# A nanobody against the helix and strand of TusB

A site that mixes bulky hydrophobic side chains with charges and backbone polar groups poses a chemical problem: a binder must cover the former while finding partners for the latter. The sulfurtransferase complex subunit TusB, from a Xanthomonadales bacterium, presents such a site, formed by a helix and a nearby strand. All structures and binding changes described here come from computation, not laboratory measurement.

Target sequence: MSALHHVSVGPTAREHWAQLELALGEGDVLVLLDGATADLAAIAAWKRSLALELRCVIPQIALLAGLAVPPAIEVIDDRHWWRLIASHEILLEWN

Starting nanobody: QVQLQESGGGSVQAGGSLRLSCVASGSISSFFLMDWYRQAPGKQRELVAGIFGSGSTGYGDFVKGRFTISRDNAKNTVYLQMDSLKPEDTAVYYCAAIPSGKGLMSPRYWGHGTQVTVSS

Numbering is sequential along each chain and follows no antibody scheme. Each mutant is built from, and compared with, the parent, meaning the best design so far.

Initially, the binder's Leu33 and Phe52 lie against target Trp82 and Ile85, while its framework Asp61 forms a salt bridge with target Arg79. Its third binding loop, CDR3, makes backbone hydrogen bonds with target Leu91, Glu93 and Asn95.

## The helix face and the strand edge

Valine in place of binder Gly58, with glycine in place of Lys102, is predicted to render the binder more potent than the parent. Gly58, in CDR2, only grazes target Trp82, whereas valine rests against Asp78, Arg79 and Trp82, plausibly filling vacant space. Lys102 has no stable contact, and its replacement only brushes target Asn95. The pose shifts, and binder Asp35 gains a hydrogen bond to target Trp82. Neither substitution is tested alone, and both pass into the new parent.

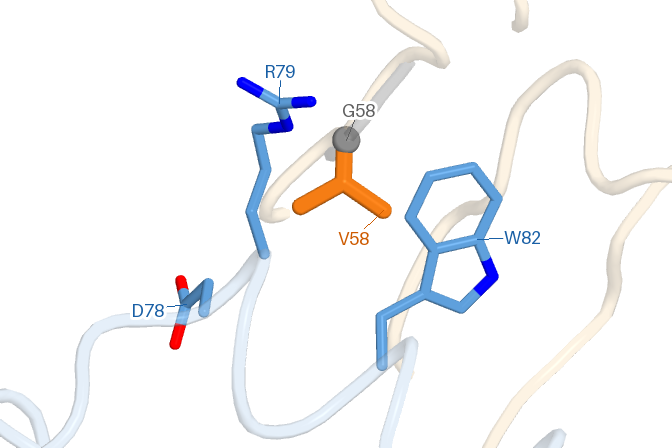
Valine in place of Gly58 beside target Asp78, Arg79 and Trp82, with the old binder laid onto the new pose (old side chain gray, new orange, target residues blue). Here and below, any dashes link polar atoms that lie close in one sampled model; only those that persist from model to model count as bonds in the text.

The next mutant has phenylalanine in place of both binder Tyr59 and Ser106. In the modelled complex it binds far less favorably than the parent. Position 59 keeps its backbone hydrogen bond to target Arg79. Phe106 touches target Glu93 but cannot reproduce serine's hydrogen bond to it, and binder Ile98 loses contact with target Leu91. The ring may crowd the strand.

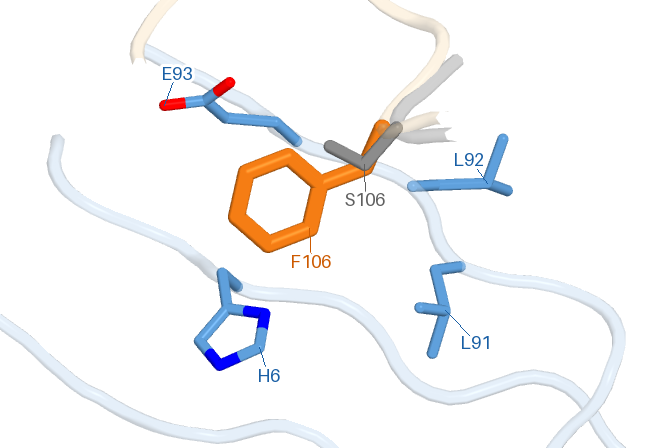
Phenylalanine in place of Ser106, with target His6, Leu91, Leu92 and Glu93.

With tyrosine in place of binder Phe32 and Ser106, and valine in place of Arg108, affinity is estimated to be far lower than the parent's. No reliable pose emerges, so any explanation must rest on the parent's contacts. There, Phe32 in CDR1 touches target His6, Trp81 and Ile85, and Arg108 hydrogen-bonds to the backbone of target Ile85 and His88. Valine's side chain cannot donate such bonds.

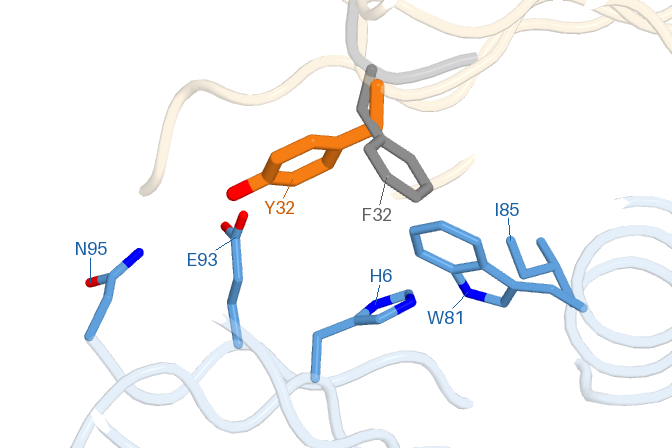
Tyrosine in place of Phe32, laid onto the parent's pose near target His6, Trp81, Ile85, Glu93 and Asn95.

## Contacts with the target's tryptophans

Asparagine in place of binder Phe52, with arginine in place of Gly101, is expected to render the binder far less potent. The mutant's placement is uncertain. In the parent, the Phe52 ring lies against target Asp78, Trp81 and Trp82, a surface that a small amide would probably cover poorly. Arginine also adds bulk where glycine skims target Glu93.

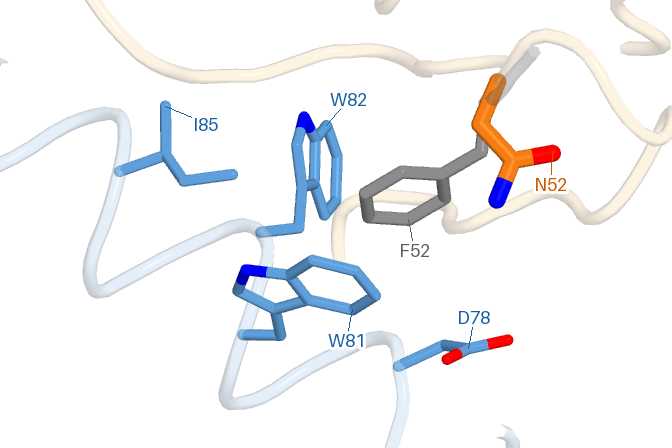
Asparagine in place of Phe52, laid onto the parent's pose beside target Asp78, Trp81, Trp82 and Ile85.

Another mutant carries valine in place of binder Asp35, phenylalanine in place of Ser106 and lysine in place of Arg108. It is modelled to bind far less favorably, with no dependable pose. Valine cannot accept Asp35's hydrogen bond from target Trp82, and position 106 loses its hydroxyl. Lysine keeps the charge but lacks arginine's broad array of hydrogen-bond donors.

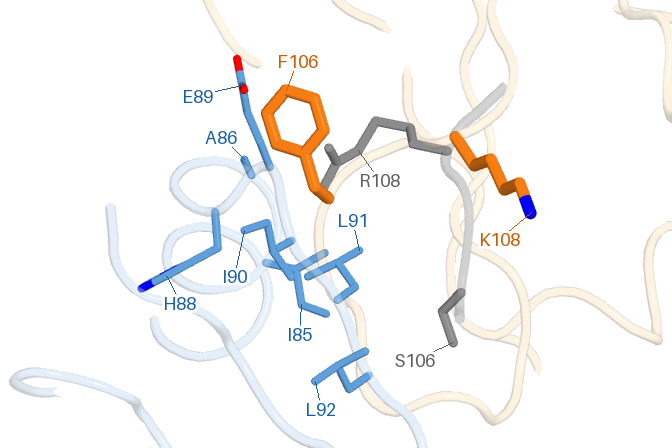
Phenylalanine in place of Ser106 and lysine in place of Arg108, laid onto the parent's pose near target Ile85, Ala86 and His88 through Leu92.

For tyrosine in place of binder Gly50 and valine in place of Leu104, estimated affinity falls far below the parent's. The model settles on no clear arrangement. Gly50 sits close to target Trp82, where a ring may not fit. Leu104 reaches target Leu92 and Trp94, which the shorter valine may fail to do.

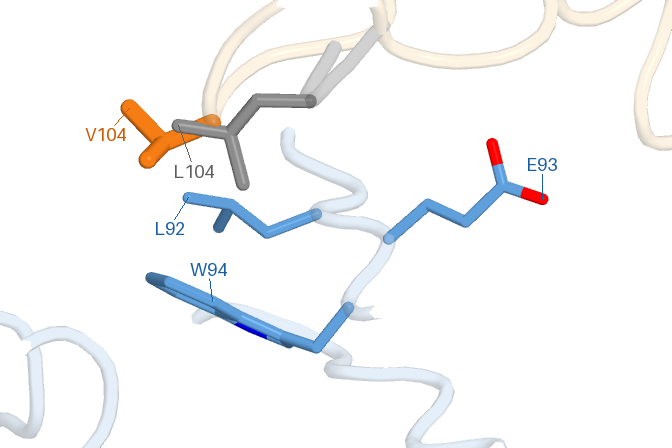
Valine in place of Leu104, with target Leu92, Glu93 and Trp94.

## CDR2 and its partners

Tyrosine in place of binder Phe52, glutamine in place of Val58 and asparagine in place of Arg108 are together predicted to render the binder far less potent. No trustworthy pose results. The first two substitutions bring polar groups to positions bordering target Trp82, where burying them could be costly. Asparagine may be too short for arginine's bonds to the target backbone.

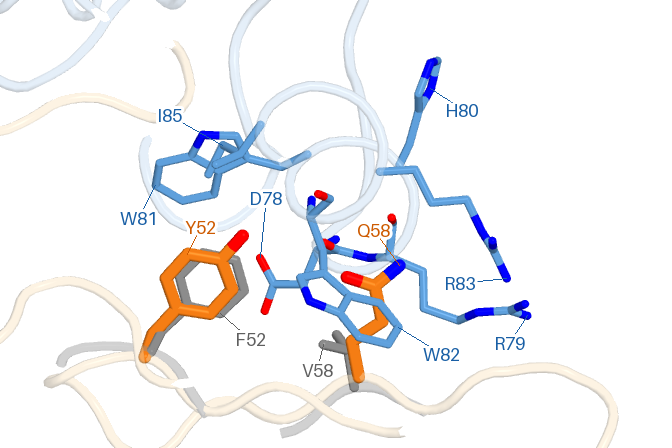
Tyrosine in place of Phe52 and glutamine in place of Val58, laid onto the parent's pose beside target Asp78 through Arg83 and Ile85.

A further mutant has leucine in place of binder Asp35, asparagine in place of Phe52 and isoleucine in place of Val58. In simulation it binds far less favorably, and its position is unresolved. Both a hydrogen-bond acceptor and a ring are removed from beside target Trp82, so the result says little about the conservative change at 58.

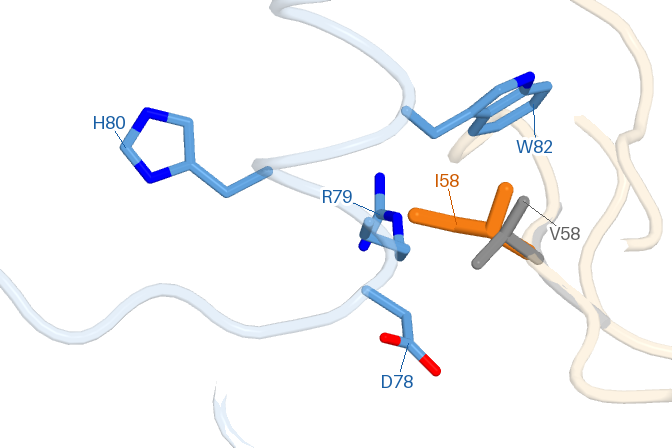
Isoleucine in place of Val58, laid onto the parent's pose near target Asp78, Arg79, His80 and Trp82.

With tyrosine in place of binder Phe52 and tryptophan in place of Leu104, affinity is estimated to be far lower. The nanobody adopts a different pose. Tyr52 hydrogen-bonds to target Arg14 and the Pro11 backbone, while Trp104 lies among target Pro11, Arg14, Trp17, Ala18 and Trp46. These contacts apparently do not compensate for leaving the original site.

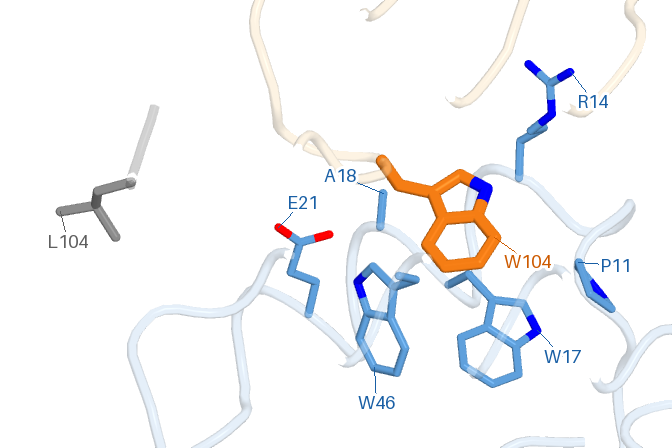
Tryptophan in place of Leu104 among target Pro11, Arg14, Trp17, Ala18, Glu21 and Trp46, with the old binder laid onto the new pose.

Asparagine in place of binder Phe52, with phenylalanine in place of Tyr59, is expected to render the binder far less potent. The pose is again unreliable. Because position 59 bonds to target Arg79 through its backbone, losing the ring at 52 is the likelier cause, although Phe59 also appears in an earlier unfavorable mutant.

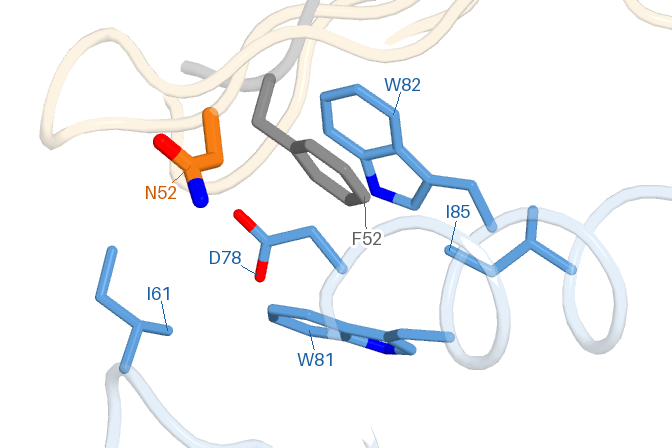
Asparagine in place of Phe52, with target Ile61, Asp78, Trp81, Trp82 and Ile85.

## CDR3 along the strand

The next mutant has leucine in place of binder Phe52, tyrosine in place of Ser106 and proline in place of Arg108. Its modelled binding is far less favorable, and no convincing complex forms. Leucine is hydrophobic but offers the target's tryptophans no flat face. Proline removes arginine's donors and may distort CDR3 near the bond between position 106 and target Leu91.

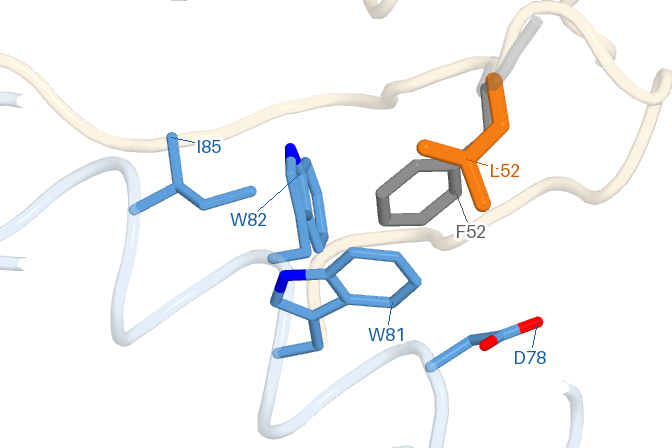
Leucine in place of Phe52, laid onto the parent's pose beside target Asp78, Trp81, Trp82 and Ile85.

With leucine in place of binder Phe32, threonine in place of Ser100 and arginine in place of Met105, affinity is estimated to be higher than the parent's. Ser100 has no stable contact, but Thr100 hydrogen-bonds to target Glu93, as does the backbone of binder Gly101. Leu32 retains target Trp81 while giving up His6 and Ile85, and Arg105 only skims target Leu91 and Leu92, where methionine rested on the latter. Better pairing with Glu93 may outweigh the lost packing, though no substitution is isolated. All three enter the new parent.

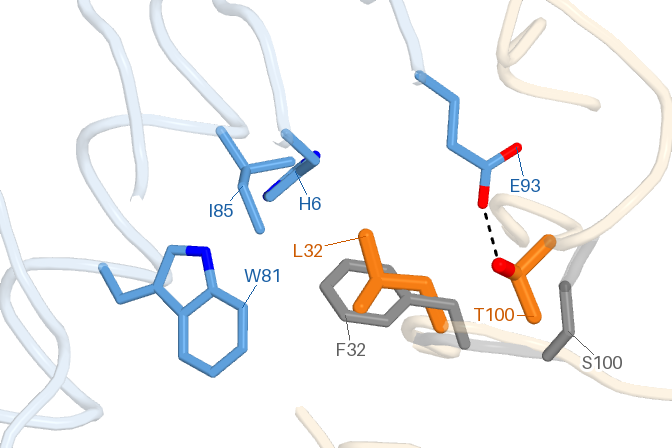
Leucine in place of Phe32 and threonine in place of Ser100, with target His6, Trp81, Ile85 and Glu93.

Phenylalanine in place of binder Leu33, leucine in place of Gly101 and arginine in place of Leu104 are predicted to render the binder far less potent. Phe33 keeps contact with target Trp82 and Ile85, but positions 100 and 101 lose their bonds to target Glu93, and binder Leu32 leaves target Trp81. Arg104 gives up target Leu92 while bonding to Gln19. That bond, and another from binder Ser106 to target Glu93, seem insufficient compensation.

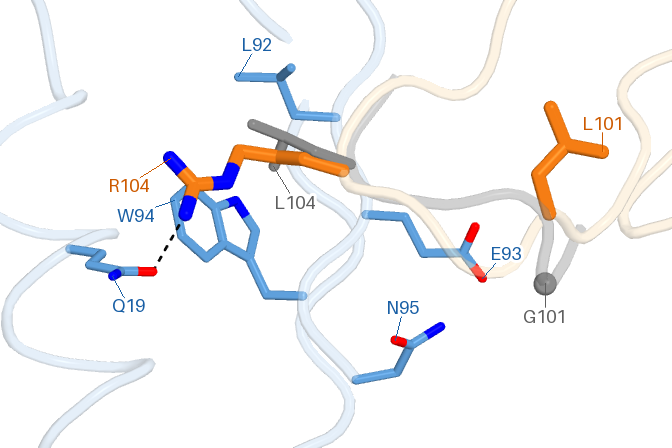
Arginine in place of Leu104 and leucine in place of Gly101, with target Gln19 and Leu92 through Asn95.

## Around Trp82 and Glu93

A mutant with histidine in place of binder Gly50 and asparagine in place of Gly102 binds far less favorably in simulation. His50 meets target Ile85, while Asn102 makes no lasting contact. The pose shifts, drawing binder Leu33 off target Trp82 and Ile85, and binder Leu32 off target Trp81. As with tyrosine, a ring at 50 may be too large.

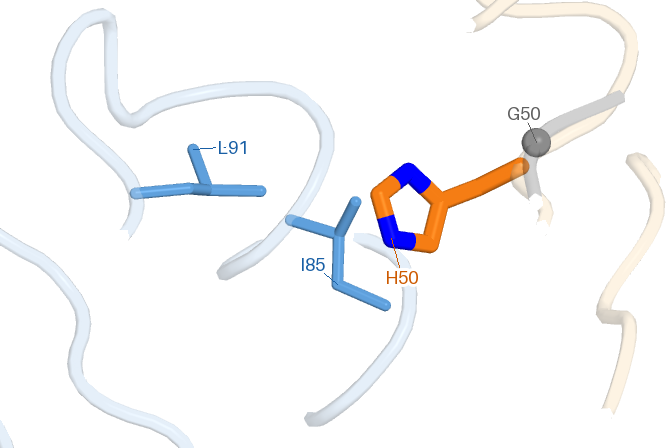
Histidine in place of Gly50 near target Ile85 and Leu91, with the old binder laid onto the new pose.

With glutamine in place of binder Asp35, tryptophan in place of Tyr59 and threonine in place of Gly101, estimated affinity is far lower. No pose is well supported. Glutamine can hydrogen-bond, but its extra length may misalign it with target Trp82. Threonine may restrict the backbone that bonds to target Glu93.

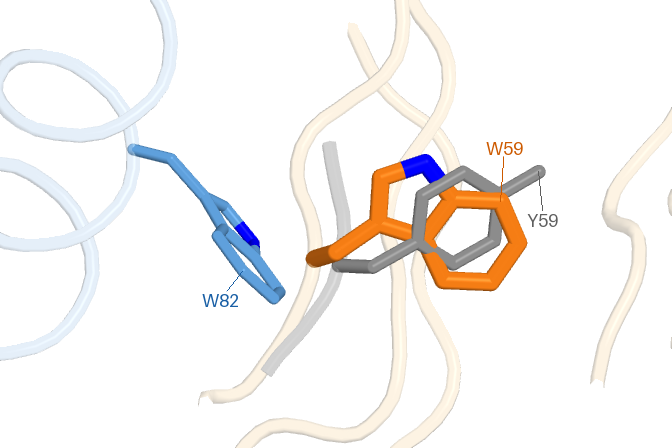
Tryptophan in place of Tyr59, laid onto the parent's pose with target Trp82.

Glutamine in place of binder Asp35, threonine in place of Phe52 and phenylalanine in place of Gly103 are expected to render the binder far less potent. The placement is indeterminate. Two partners of target Trp82 change together, and a ring replaces a glycine that passes close to target Glu93.

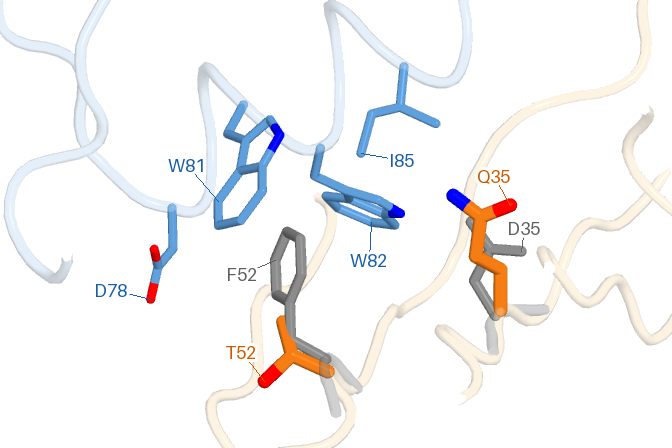
Threonine in place of Phe52 and glutamine in place of Asp35, laid onto the parent's pose beside target Asp78, Trp81, Trp82 and Ile85.

## What the site asks of a binder

The best design carries Leu32, Val58, Thr100, Gly102 and Arg105. Its interface is modelled with confidence, and its predicted binding is far better than the starting nanobody's.

Final nanobody: QVQLQESGGGSVQAGGSLRLSCVASGSISSFLLMDWYRQAPGKQRELVAGIFGSGSTVYGDFVKGRFTISRDNAKNTVYLQMDSLKPEDTAVYYCAAIPTGGGLRSPRYWGHGTQVTVSS

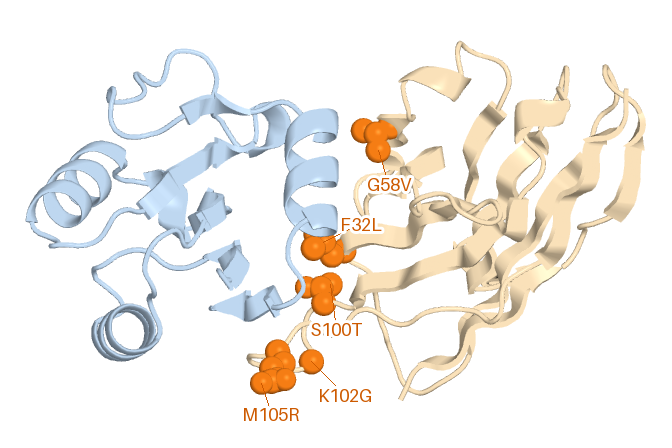
The whole final complex, with the target pale blue, the binder pale orange and side chains that differ from the start as orange spheres.

On the helix, the predictions favor hydrophobic cover for target Trp81, Trp82 and Ile85, supplied by binder Leu32, Leu33, Leu47, Phe52 and Val58. Polar partners complete this patch: binder Asp35 for target Trp82, Ser56 for Asp78, Asp61 for Arg79, and Arg108 for the Ile85 backbone.

Along the strand, they favor backbone pairing from binder Leu104 and Ser106, with Leu104 covering target Leu92 and Trp94, and Ile98 against target Leu91. Binder Thr100 and the Gly101 backbone satisfy target Glu93.

The predictions disfavor mutants that replace binder Phe52, Asp35, Leu104 or Arg108, put rings at 50 or 106, or enlarge the glycines at 101 to 103. Because every mutant combines substitutions, these preferences remain inferences about individual positions.